Side-chain edits in a nanobody against a bacterial transcription elongation factor

The target is a transcription elongation factor from Pseudomonadota, or possibly one domain of it: MSSAFTKEQDDDELRMELPDRPISPHRNLVTPEGFALIEAELARLHKELEAAQAQDDKAAAARAARDFRYWSARRASAEIVRPIPDHEQARFGHRIVIEDESGKRQSFRLVGEDEADPAKGLIPYVAPLAKALLGKSVGDGVEVIHHSARIVEIG

The starting binder is a nanobody of 124 residues: EVQLVESGGGLVQPGGSLRLSCAASGFSFNLFFPIGWVRRAPGKGEELVARINYIEDTTSYADSVKGRFTISADISKNTAYLQMNSLRVEDTAVYYCARMKIGGGGGSFTIDYWGQGTLVTVSS

This is the structural model for those sequences.
Amino acid sequence: MSSAFTKEQDDDELRMELPDRPISPHRNLVTPEGFALIEAELARLHKELEAAQAQDDKAAAARAARDFRYWSARRASAEIVRPIPDHEQARFGHRIVIEDESGKRQSFRLVGEDEADPAKGLIPYVAPLAKALLGKSVGDGVEVIHHSARIVEIG
Amino acid sequence: EVQLVESGGGLVQPGGSLRLSCAASGFSFNLFFPIGWVRRAPGKGEELVARINYIEDTTSYADSVKGRFTISADISKNTAYLQMNSLRVEDTAVYYCARMKIGGGGGSFTIDYWGQGTLVTVSS
Repeated sequence: MSSAFTKEQDDDELRMELPDRPISPHRNLVTPEGFALIEAELARLHKELEAAQAQDDKAAAARAARDFRYWSARRASAEIVRPIPDHEQARFGHRIVIEDESGKRQSFRLVGEDEADPAKGLIPYVAPLAKALLGKSVGDGVEVIHHSARIVEIG
Repeated sequence: EVQLVESGGGLVQPGGSLRLSCAASGFSFNLFFPIGWVRRAPGKGEELVARINYIEDTTSYADSVKGRFTISADISKNTAYLQMNSLRVEDTAVYYCARMKIGGGGGSFTIDYWGQGTLVTVSS
């Protein structure tokens, strides 16, 4: 067996199979926009995998393949939910405005796990904060750690 | 002008207690961004001491302070606190209040805004 540096790299590359990313155990509720994002990510990863294979870049191919397996599972389990126009109760896909005792207001939308972006006010529907809001109506109190507020708007 | 201003630091004997305060001005603490305390001991890097994550409804602490320190906040007053009990010499550091980002890259914590820091010295 040759001890060439290239052979050791080839052996390491042949072992370049990345472990699967964890899959959430929760139902995969998504907005129509969220489903489109999943499909866009799959298309991007398909092209990335093809490019990595064409360049014989085994590390990039392994990363793209692992990510493709993840998003394929997310697409397969996705349940597309269109927001209900009835805003009597907070539901998946709704925008919720809460107000605390000082009159400070905060606005966020309850979305799928893959759509979450807290900096933009997009909160995963499975998070404890979202669970505290789901099923509640305007005027209802909401308690989270160190903070009390009321729902003042559902849209 | 955006500011985080820490107060309550000082000299304390081992076994003593201090309560640090942090006031935000020019912006508001909110439910979307964790609030944390970070410390820098002499000759050492930054250590995330404590964090509130409202979305996950959790508080978390560094192993080195667990059971001795308690983070809290009053969002409506834009104020955060760190209650430090059973202080040890190794707790000597400059303590910074921070508003943190969720989903920062690189696997380490990421901070939006830092305070100026308040010095805590634990010495007999």

Numbering runs sequentially along each chain and follows no antibody scheme. All structures and binding effects here come from computation, with no measurement behind them.

The site on the target combines nonpolar side chains, including Phe108, Pro118, Ile123, Pro128, Leu129, Val144 and Ile145, with polar ones such as Lys104 and Gln106. In the starting binder, CDR1 lies against the target's Phe108, Pro118 and Leu129, CDR2 reaches its Ile123, Pro128 and Ile145, and CDR3 touches its Pro118. The binder's framework adds hydrogen bonds to target Lys104. Each mutant is made from, and compared with, the incumbent, the best design so far.

What happens with leucine in place of Ile55 and tyrosine in place of Asp57, both in CDR2?

Result: The mutant is predicted to bind worse. In the incumbent, Ile55 rests on target Pro118 and Ile123 and shares a backbone hydrogen bond with target Leu129, while Asp57 bonds to the backbone of target Ile145. The mutant has no reliable pose, and either altered branching or added bulk could be responsible.

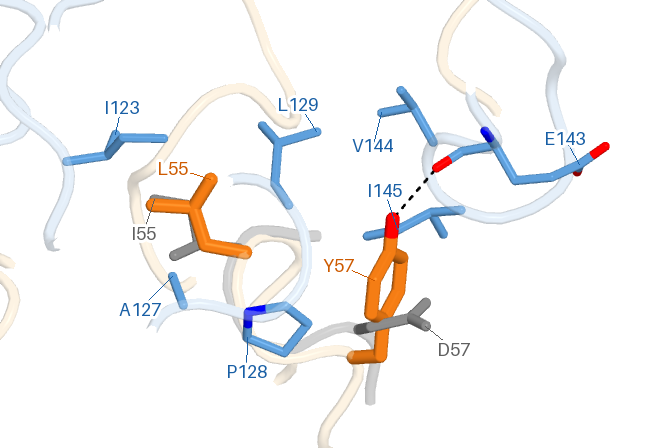
Leucine in place of Ile55 and tyrosine in place of Asp57, with old side chains gray, new ones orange, and target residues, including Ile123, Pro128, Leu129 and Ile145, blue. In every panel, a dashed line is a polar contact in that particular model; the text goes by what most predictions agree on, which may be fewer bonds.

How about aspartate in place of Ser28 in CDR1, with glutamine in place of Thr58 in CDR2?

Result: This pair is predicted to be deleterious. Ser28 only grazes target Lys104, as Thr58 does target Ile145. An aspartate might pair with a lysine, but no dependable pose emerges to support that, and such slight original contacts leave the loss unexplained.

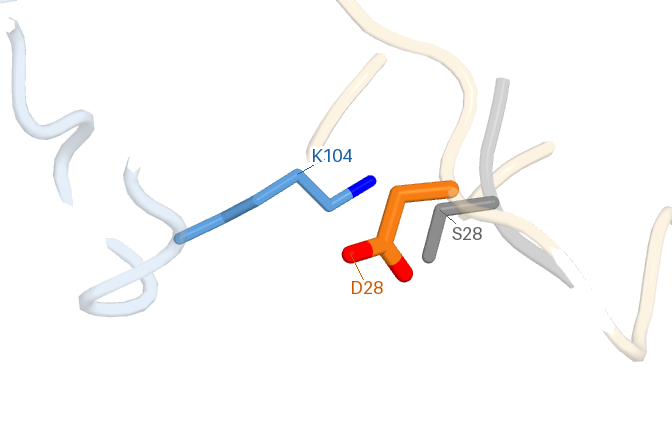
Aspartate in place of Ser28, overlaid on the incumbent's pose near target Lys104.

What does aspartate in place of Leu31 do in CDR1?

Result: Binding is predicted to be weaker. Leu31 lies against target Leu129 and His147, and its backbone bonds to target Gln106. The mutant cannot be placed with confidence, plausibly because a carboxylate is costly to bury on this largely nonpolar patch.

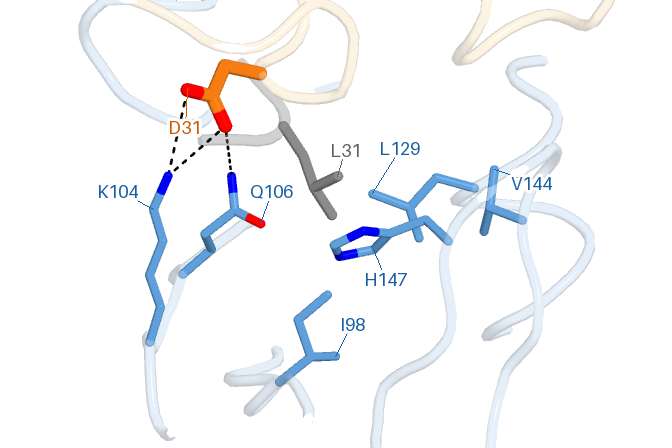
Aspartate in place of Leu31, near target Gln106, Leu129, Val144 and His147.

And valine in place of Phe33, in the same loop?

Result: The edit is predicted to be neutral, and the incumbent stays. The phenylalanine ring rests on target Ala119, which valine scarcely reaches. Elsewhere, binder Tyr54 gains contact with target Val144, and binder Ile52 loses target His146. The ring itself appears dispensable.

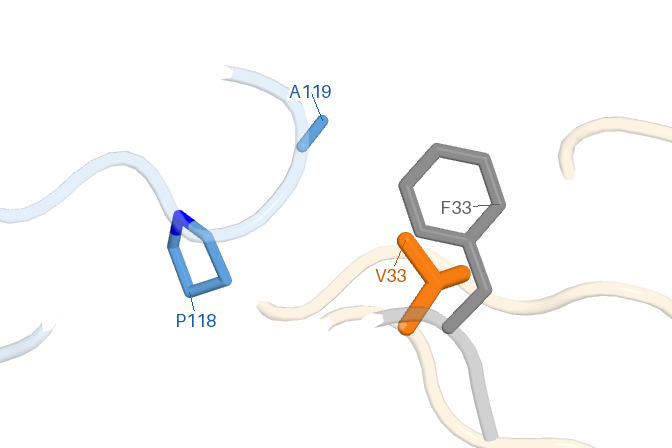
Valine in place of Phe33, beside target Pro118 and Ala119.

What follows from phenylalanine in place of Tyr54 in CDR2?

Result: The mutant is inferior by the score. Tyr54 leans on target Ile145, and although phenylalanine keeps the ring, the pose becomes uncertain. The hydroxyl seems to matter, but the contacts do not show why.

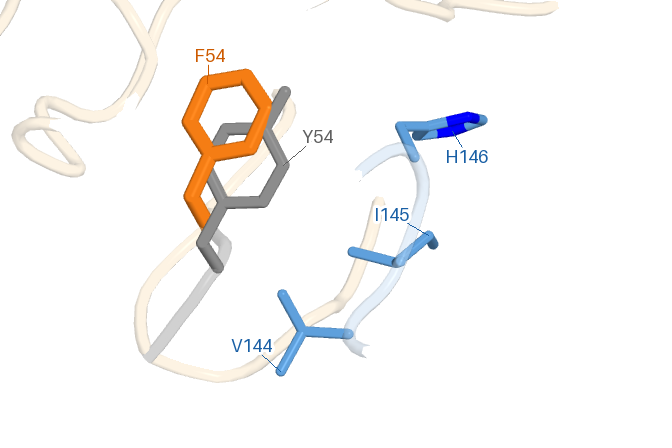
Phenylalanine in place of Tyr54, overlaid on the incumbent's pose by target Val144, Ile145 and His146.

How does asparagine in place of Tyr54 fare?

Result: It is predicted to bind worse, with no trustworthy pose. Asparagine offers hydrogen bonding, but is probably too short and polar to cover target Ile145 as tyrosine does.

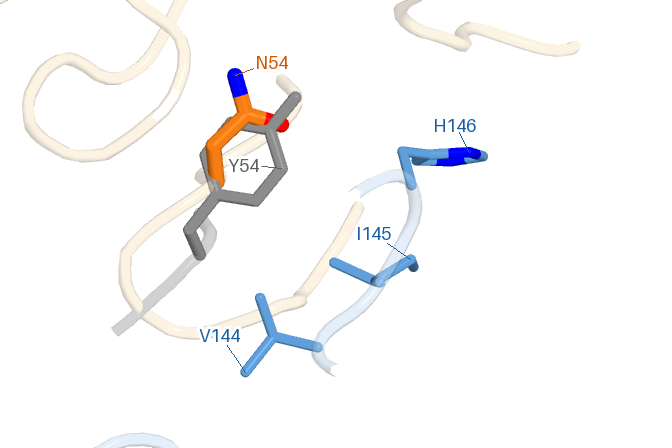
Asparagine in place of Tyr54, superimposed on the incumbent's pose by target Val144, Ile145 and His146.

What of serine in place of Phe33 in CDR1, together with valine in place of Ile52 in CDR2?

Result: The mutant is predicted to bind more weakly. Both edits shrink side chains that touch the target, Phe33 at Ala119 and Ile52 at His146, and no clear pose remains. Lost nonpolar surface is a reasonable guess, though the two effects cannot be separated.

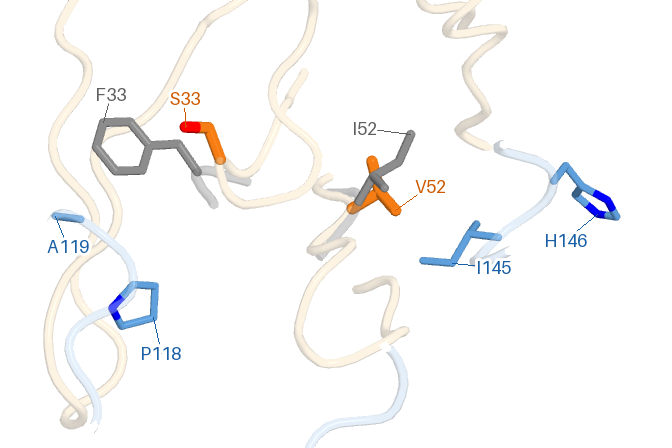
Serine in place of Phe33 and valine in place of Ile52, with target Pro118, Ala119, Ile145 and His146.

What comes of leucine in place of Phe32 in CDR1 and arginine in place of Gly107 in CDR3?

Result: This mutant is predicted to bind far better and becomes the incumbent. Leu32 keeps the contacts with target Phe108, Pro118 and Gly121 but gives up Ile123. Neither glycine nor arginine at 107 touches the target steadily. Elsewhere, binder Leu31, Ile52 and Lys101 gain contacts with target Val144, Ile145 and Ala119, respectively. A smaller residue at 32 may let the loops settle more closely, but neither edit can be credited alone.

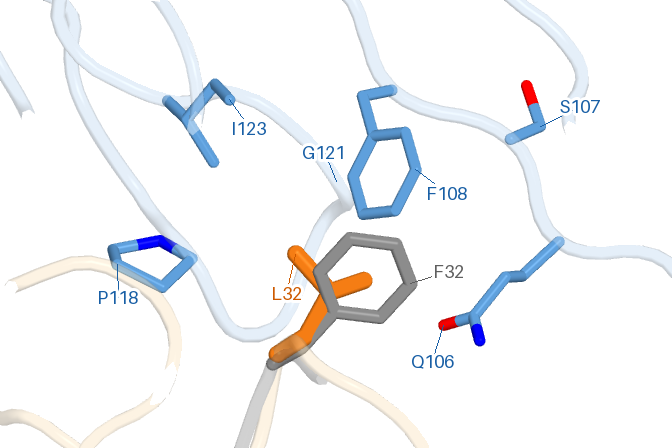
Leucine in place of Phe32, among target Phe108, Pro118, Gly121 and Ile123.

What is the effect of glutamate in place of Ile52 in CDR2?

Result: The edit is predicted to be deleterious. Glutamate still touches target Ile145, and binder Tyr54 gains target Val144. However, binder Leu31 loses target Leu129 and Val144, and binder Leu32 loses target Pro118. A charge beside a nonpolar residue may unsettle even the neighboring loop.

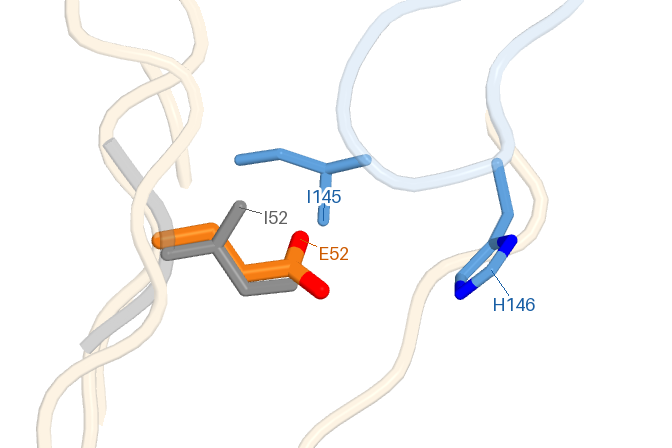
Glutamate in place of Ile52, beside target Ile145 and His146.

How do glutamine in place of Leu32 in CDR1 and isoleucine in place of Glu56 in CDR2 fare together?

Result: Predicted binding is far worse. Leu32 sits against target Phe108, Pro118 and Gly121, whereas Glu56 merely brushes target Ala127 and Pro128. That makes a polar amide at 32 a natural suspect, but with two edits and no reliable pose, the cause stays open.

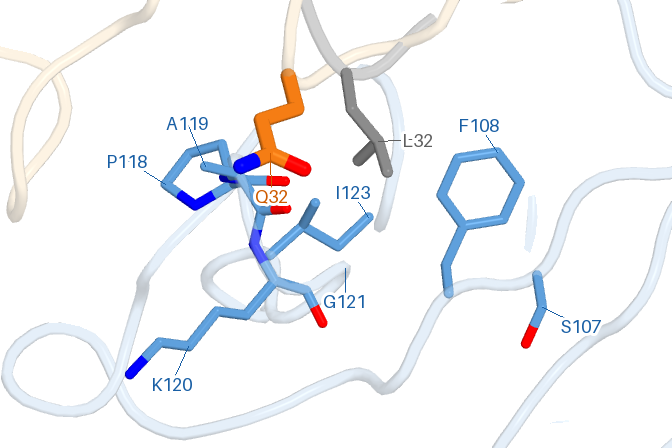
Glutamine in place of Leu32, overlaid on the incumbent's pose among target Phe108, Pro118 and Gly121.

What about glutamine in place of Ile52?

Result: The mutant is far inferior by the score. Contact with target Ile145 persists, but the binder shifts, its Leu31 leaves target Val144, and its framework Ser76 loses a hydrogen bond to target Asp100. Since glutamine is uncharged, polarity or shape would account for both this and the glutamate mutant better than charge does.

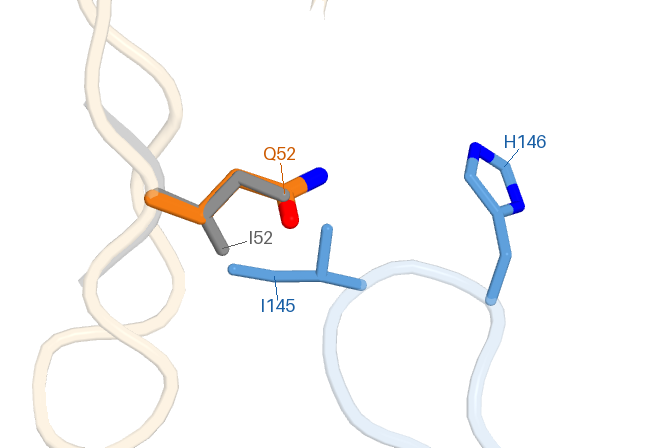
Glutamine in place of Ile52, next to target Ile145 and His146.

What happens with valine in place of Leu32 in CDR1 and leucine in place of Ile102 in CDR3?

Result: The mutant is predicted to bind much more weakly, and its pose is unresolved. Both original residues press on target Pro118. Both replacements are nonpolar too, which suggests that reach and branching matter at one or both positions.

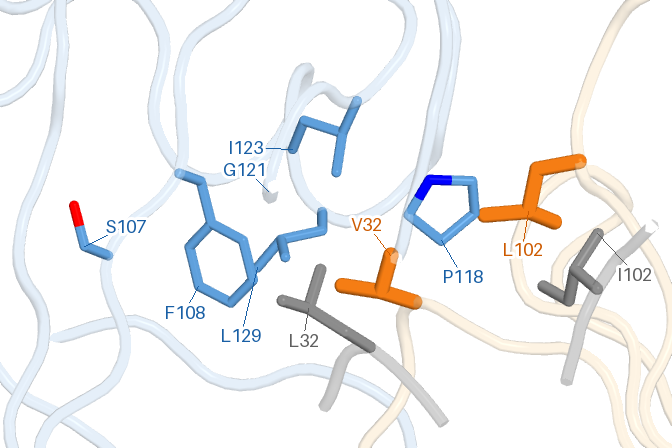
Valine in place of Leu32 and leucine in place of Ile102, with target Phe108, Pro118, Gly121 and Ile123.

Where does valine in place of Tyr54 leave the design?

Result: It is predicted to bind far worse. No convincing pose replaces the one in which tyrosine covers target Ile145. Valine is nonpolar but presumably lacks the length and flat face of the ring, as well as its hydroxyl's contribution.

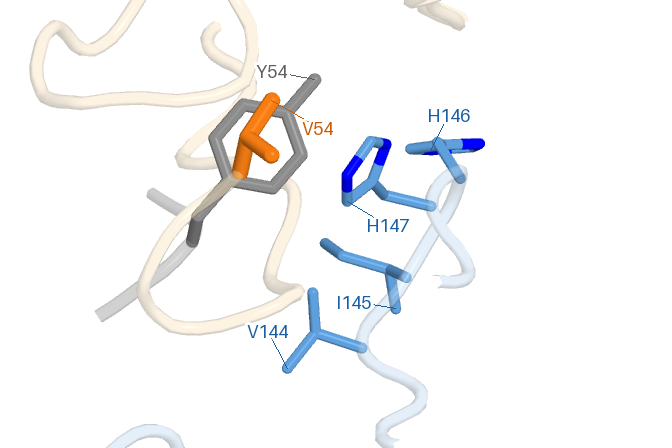
Valine in place of Tyr54, superimposed on the incumbent's pose near target Val144, Ile145, His146 and His147.

What does proline in place of Gly104 do in CDR3?

Result: The edit is predicted to be beneficial and is carried forward. Glycine has no lasting contact, while proline lightly touches target Ala116 and Asp117. Binder Gly105 gains a backbone-to-backbone hydrogen bond with target Ala116, and binder Asn78 bonds to target Lys104. Proline restricts the backbone, so it may hold the loop in a shape that suits the target.

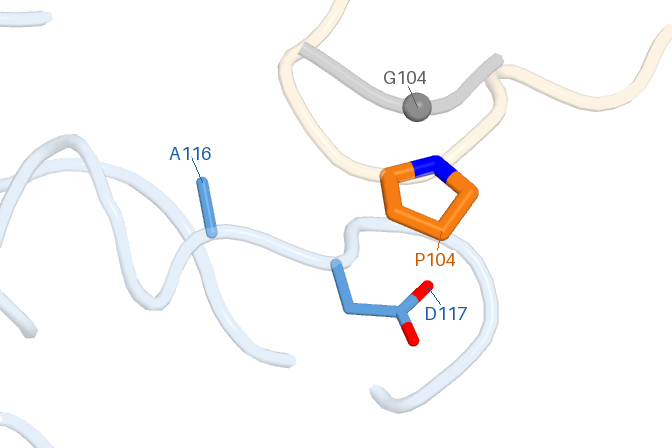
Proline in place of Gly104, beside target Ala116 and Asp117.

And proline in place of Leu32, in CDR1?

Result: This edit is predicted to be strongly deleterious, and the pose becomes doubtful. Proline probably cannot reach across target Phe108, Pro118 and Gly121 as leucine does, and it may also distort the loop.

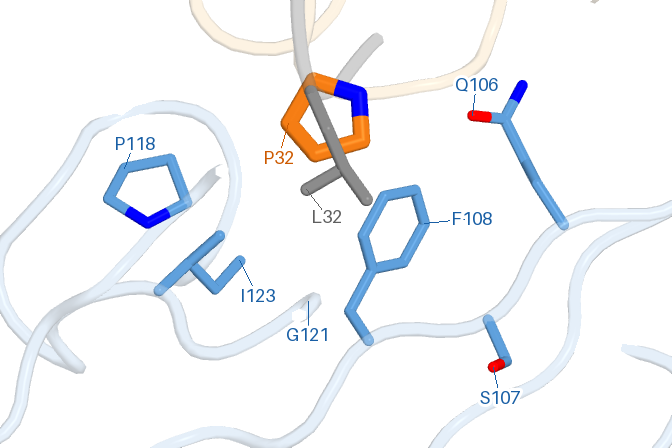
Proline in place of Leu32, overlaid on the incumbent's pose among target Phe108, Pro118 and Gly121.

How does alanine in place of Asp57 in CDR2 compare?

Result: The mutant is predicted to bind more tightly and takes over as incumbent. Alanine keeps contact with target Pro128 but forfeits the hydrogen bond to the backbone of target Ile145. Binder Phe29 also loses its backbone bond to target Lys104, while binder Tyr54 gains target Val144. Perhaps aspartate's bond does not repay the cost of stripping water from a charge in nonpolar surroundings.

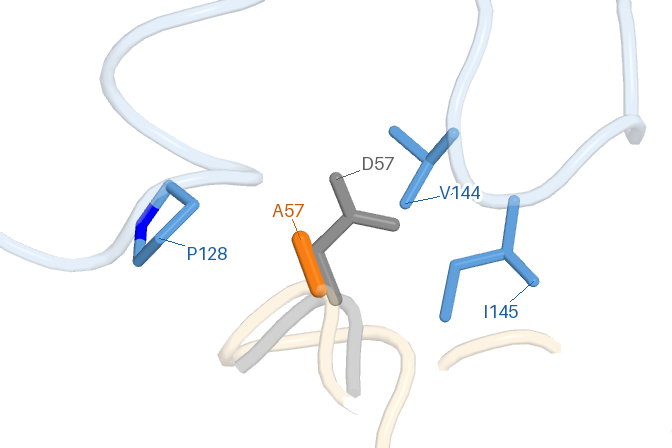
Alanine in place of Asp57, near target Pro128, Val144 and Ile145.

What follows from leucine in place of Tyr54?

Result: The mutant is inferior by the score. Leucine retains the contacts with target Val144 and Ile145, and binder Leu32 and Ala57 gain target Gln106 and Ile145, respectively. Yet framework Ser76 and Asn78 lose their hydrogen bonds to target Asp100 and Lys104. Tyrosine may help seat the whole binder.

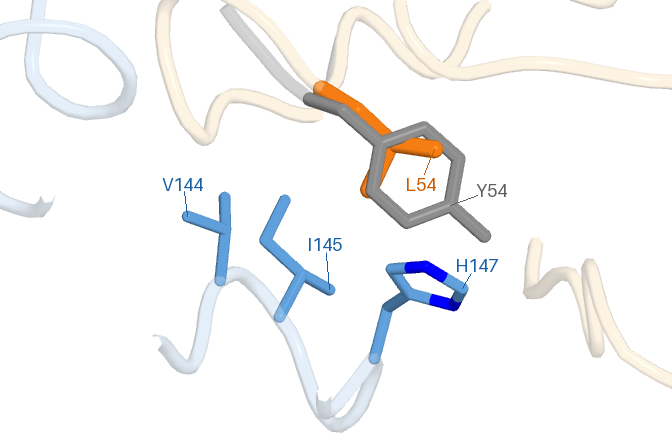
Leucine in place of Tyr54, by target Val144, Ile145 and His147.

What comes of tryptophan in place of Ala57?

Result: It is predicted to bind worse. Where alanine touches target Pro128, tryptophan also spreads over Leu129, Ala132 and Val144, but binder Ile52 loses target Ile145. The large ring may wedge CDR2 away, so more local contact need not mean a better fit.

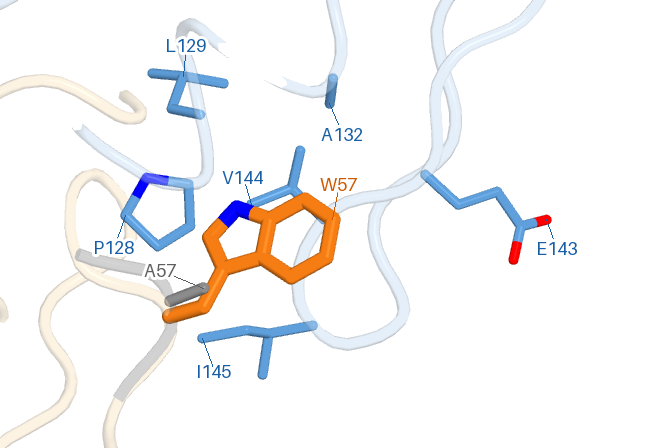
Tryptophan in place of Ala57, among target Pro128, Leu129, Ala132, Val144 and Ile145.

The best design overall carries leucine in place of Phe32, alanine in place of Asp57, proline in place of Gly104 and arginine in place of Gly107. It is predicted to bind far better than the start, and its interface is modelled with confidence.

Its sequence is: EVQLVESGGGLVQPGGSLRLSCAASGFSFNLLFPIGWVRRAPGKGEELVARINYIEATTSYADSVKGRFTISADISKNTAYLQMNSLRVEDTAVYYCARMKIGPGGRSFTIDYWGQGTLVTVSS

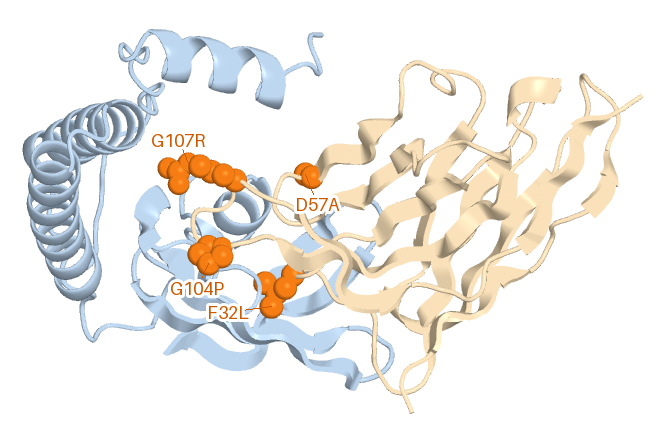
The whole final complex, with the target pale blue, the binder pale orange, and side chains that differ from the start as orange spheres.

What, then, does this target want from a binder? The predictions favor closely fitted nonpolar side chains: Leu31 against target Phe108, Leu129 and His147, Leu32, Ile55 and Ile102 around target Pro118, and Ile52 against target Ile145. At binder position 54 they favor tyrosine, lying on target Val144 and Ile145, over every replacement tried, and at 57 a small, uncharged alanine beside target Pro128. Binder position 33 accepts valine as well as phenylalanine.

Around that core, the favored design has Pro104 in CDR3, backbone hydrogen bonds to target Gln106, Ala116 and Leu129, and framework bonds to target Asp100 and Lys104. The value of binder Arg107 is uncertain, since it arrives only with Leu32 and ends up near the like charge of target Arg21. The predictions argue against charged or polar replacements at binder positions 31 and 52, proline at 32, and bulk at 57. Glutamine and valine at 32 also look unfavorable, though each is seen only alongside another edit.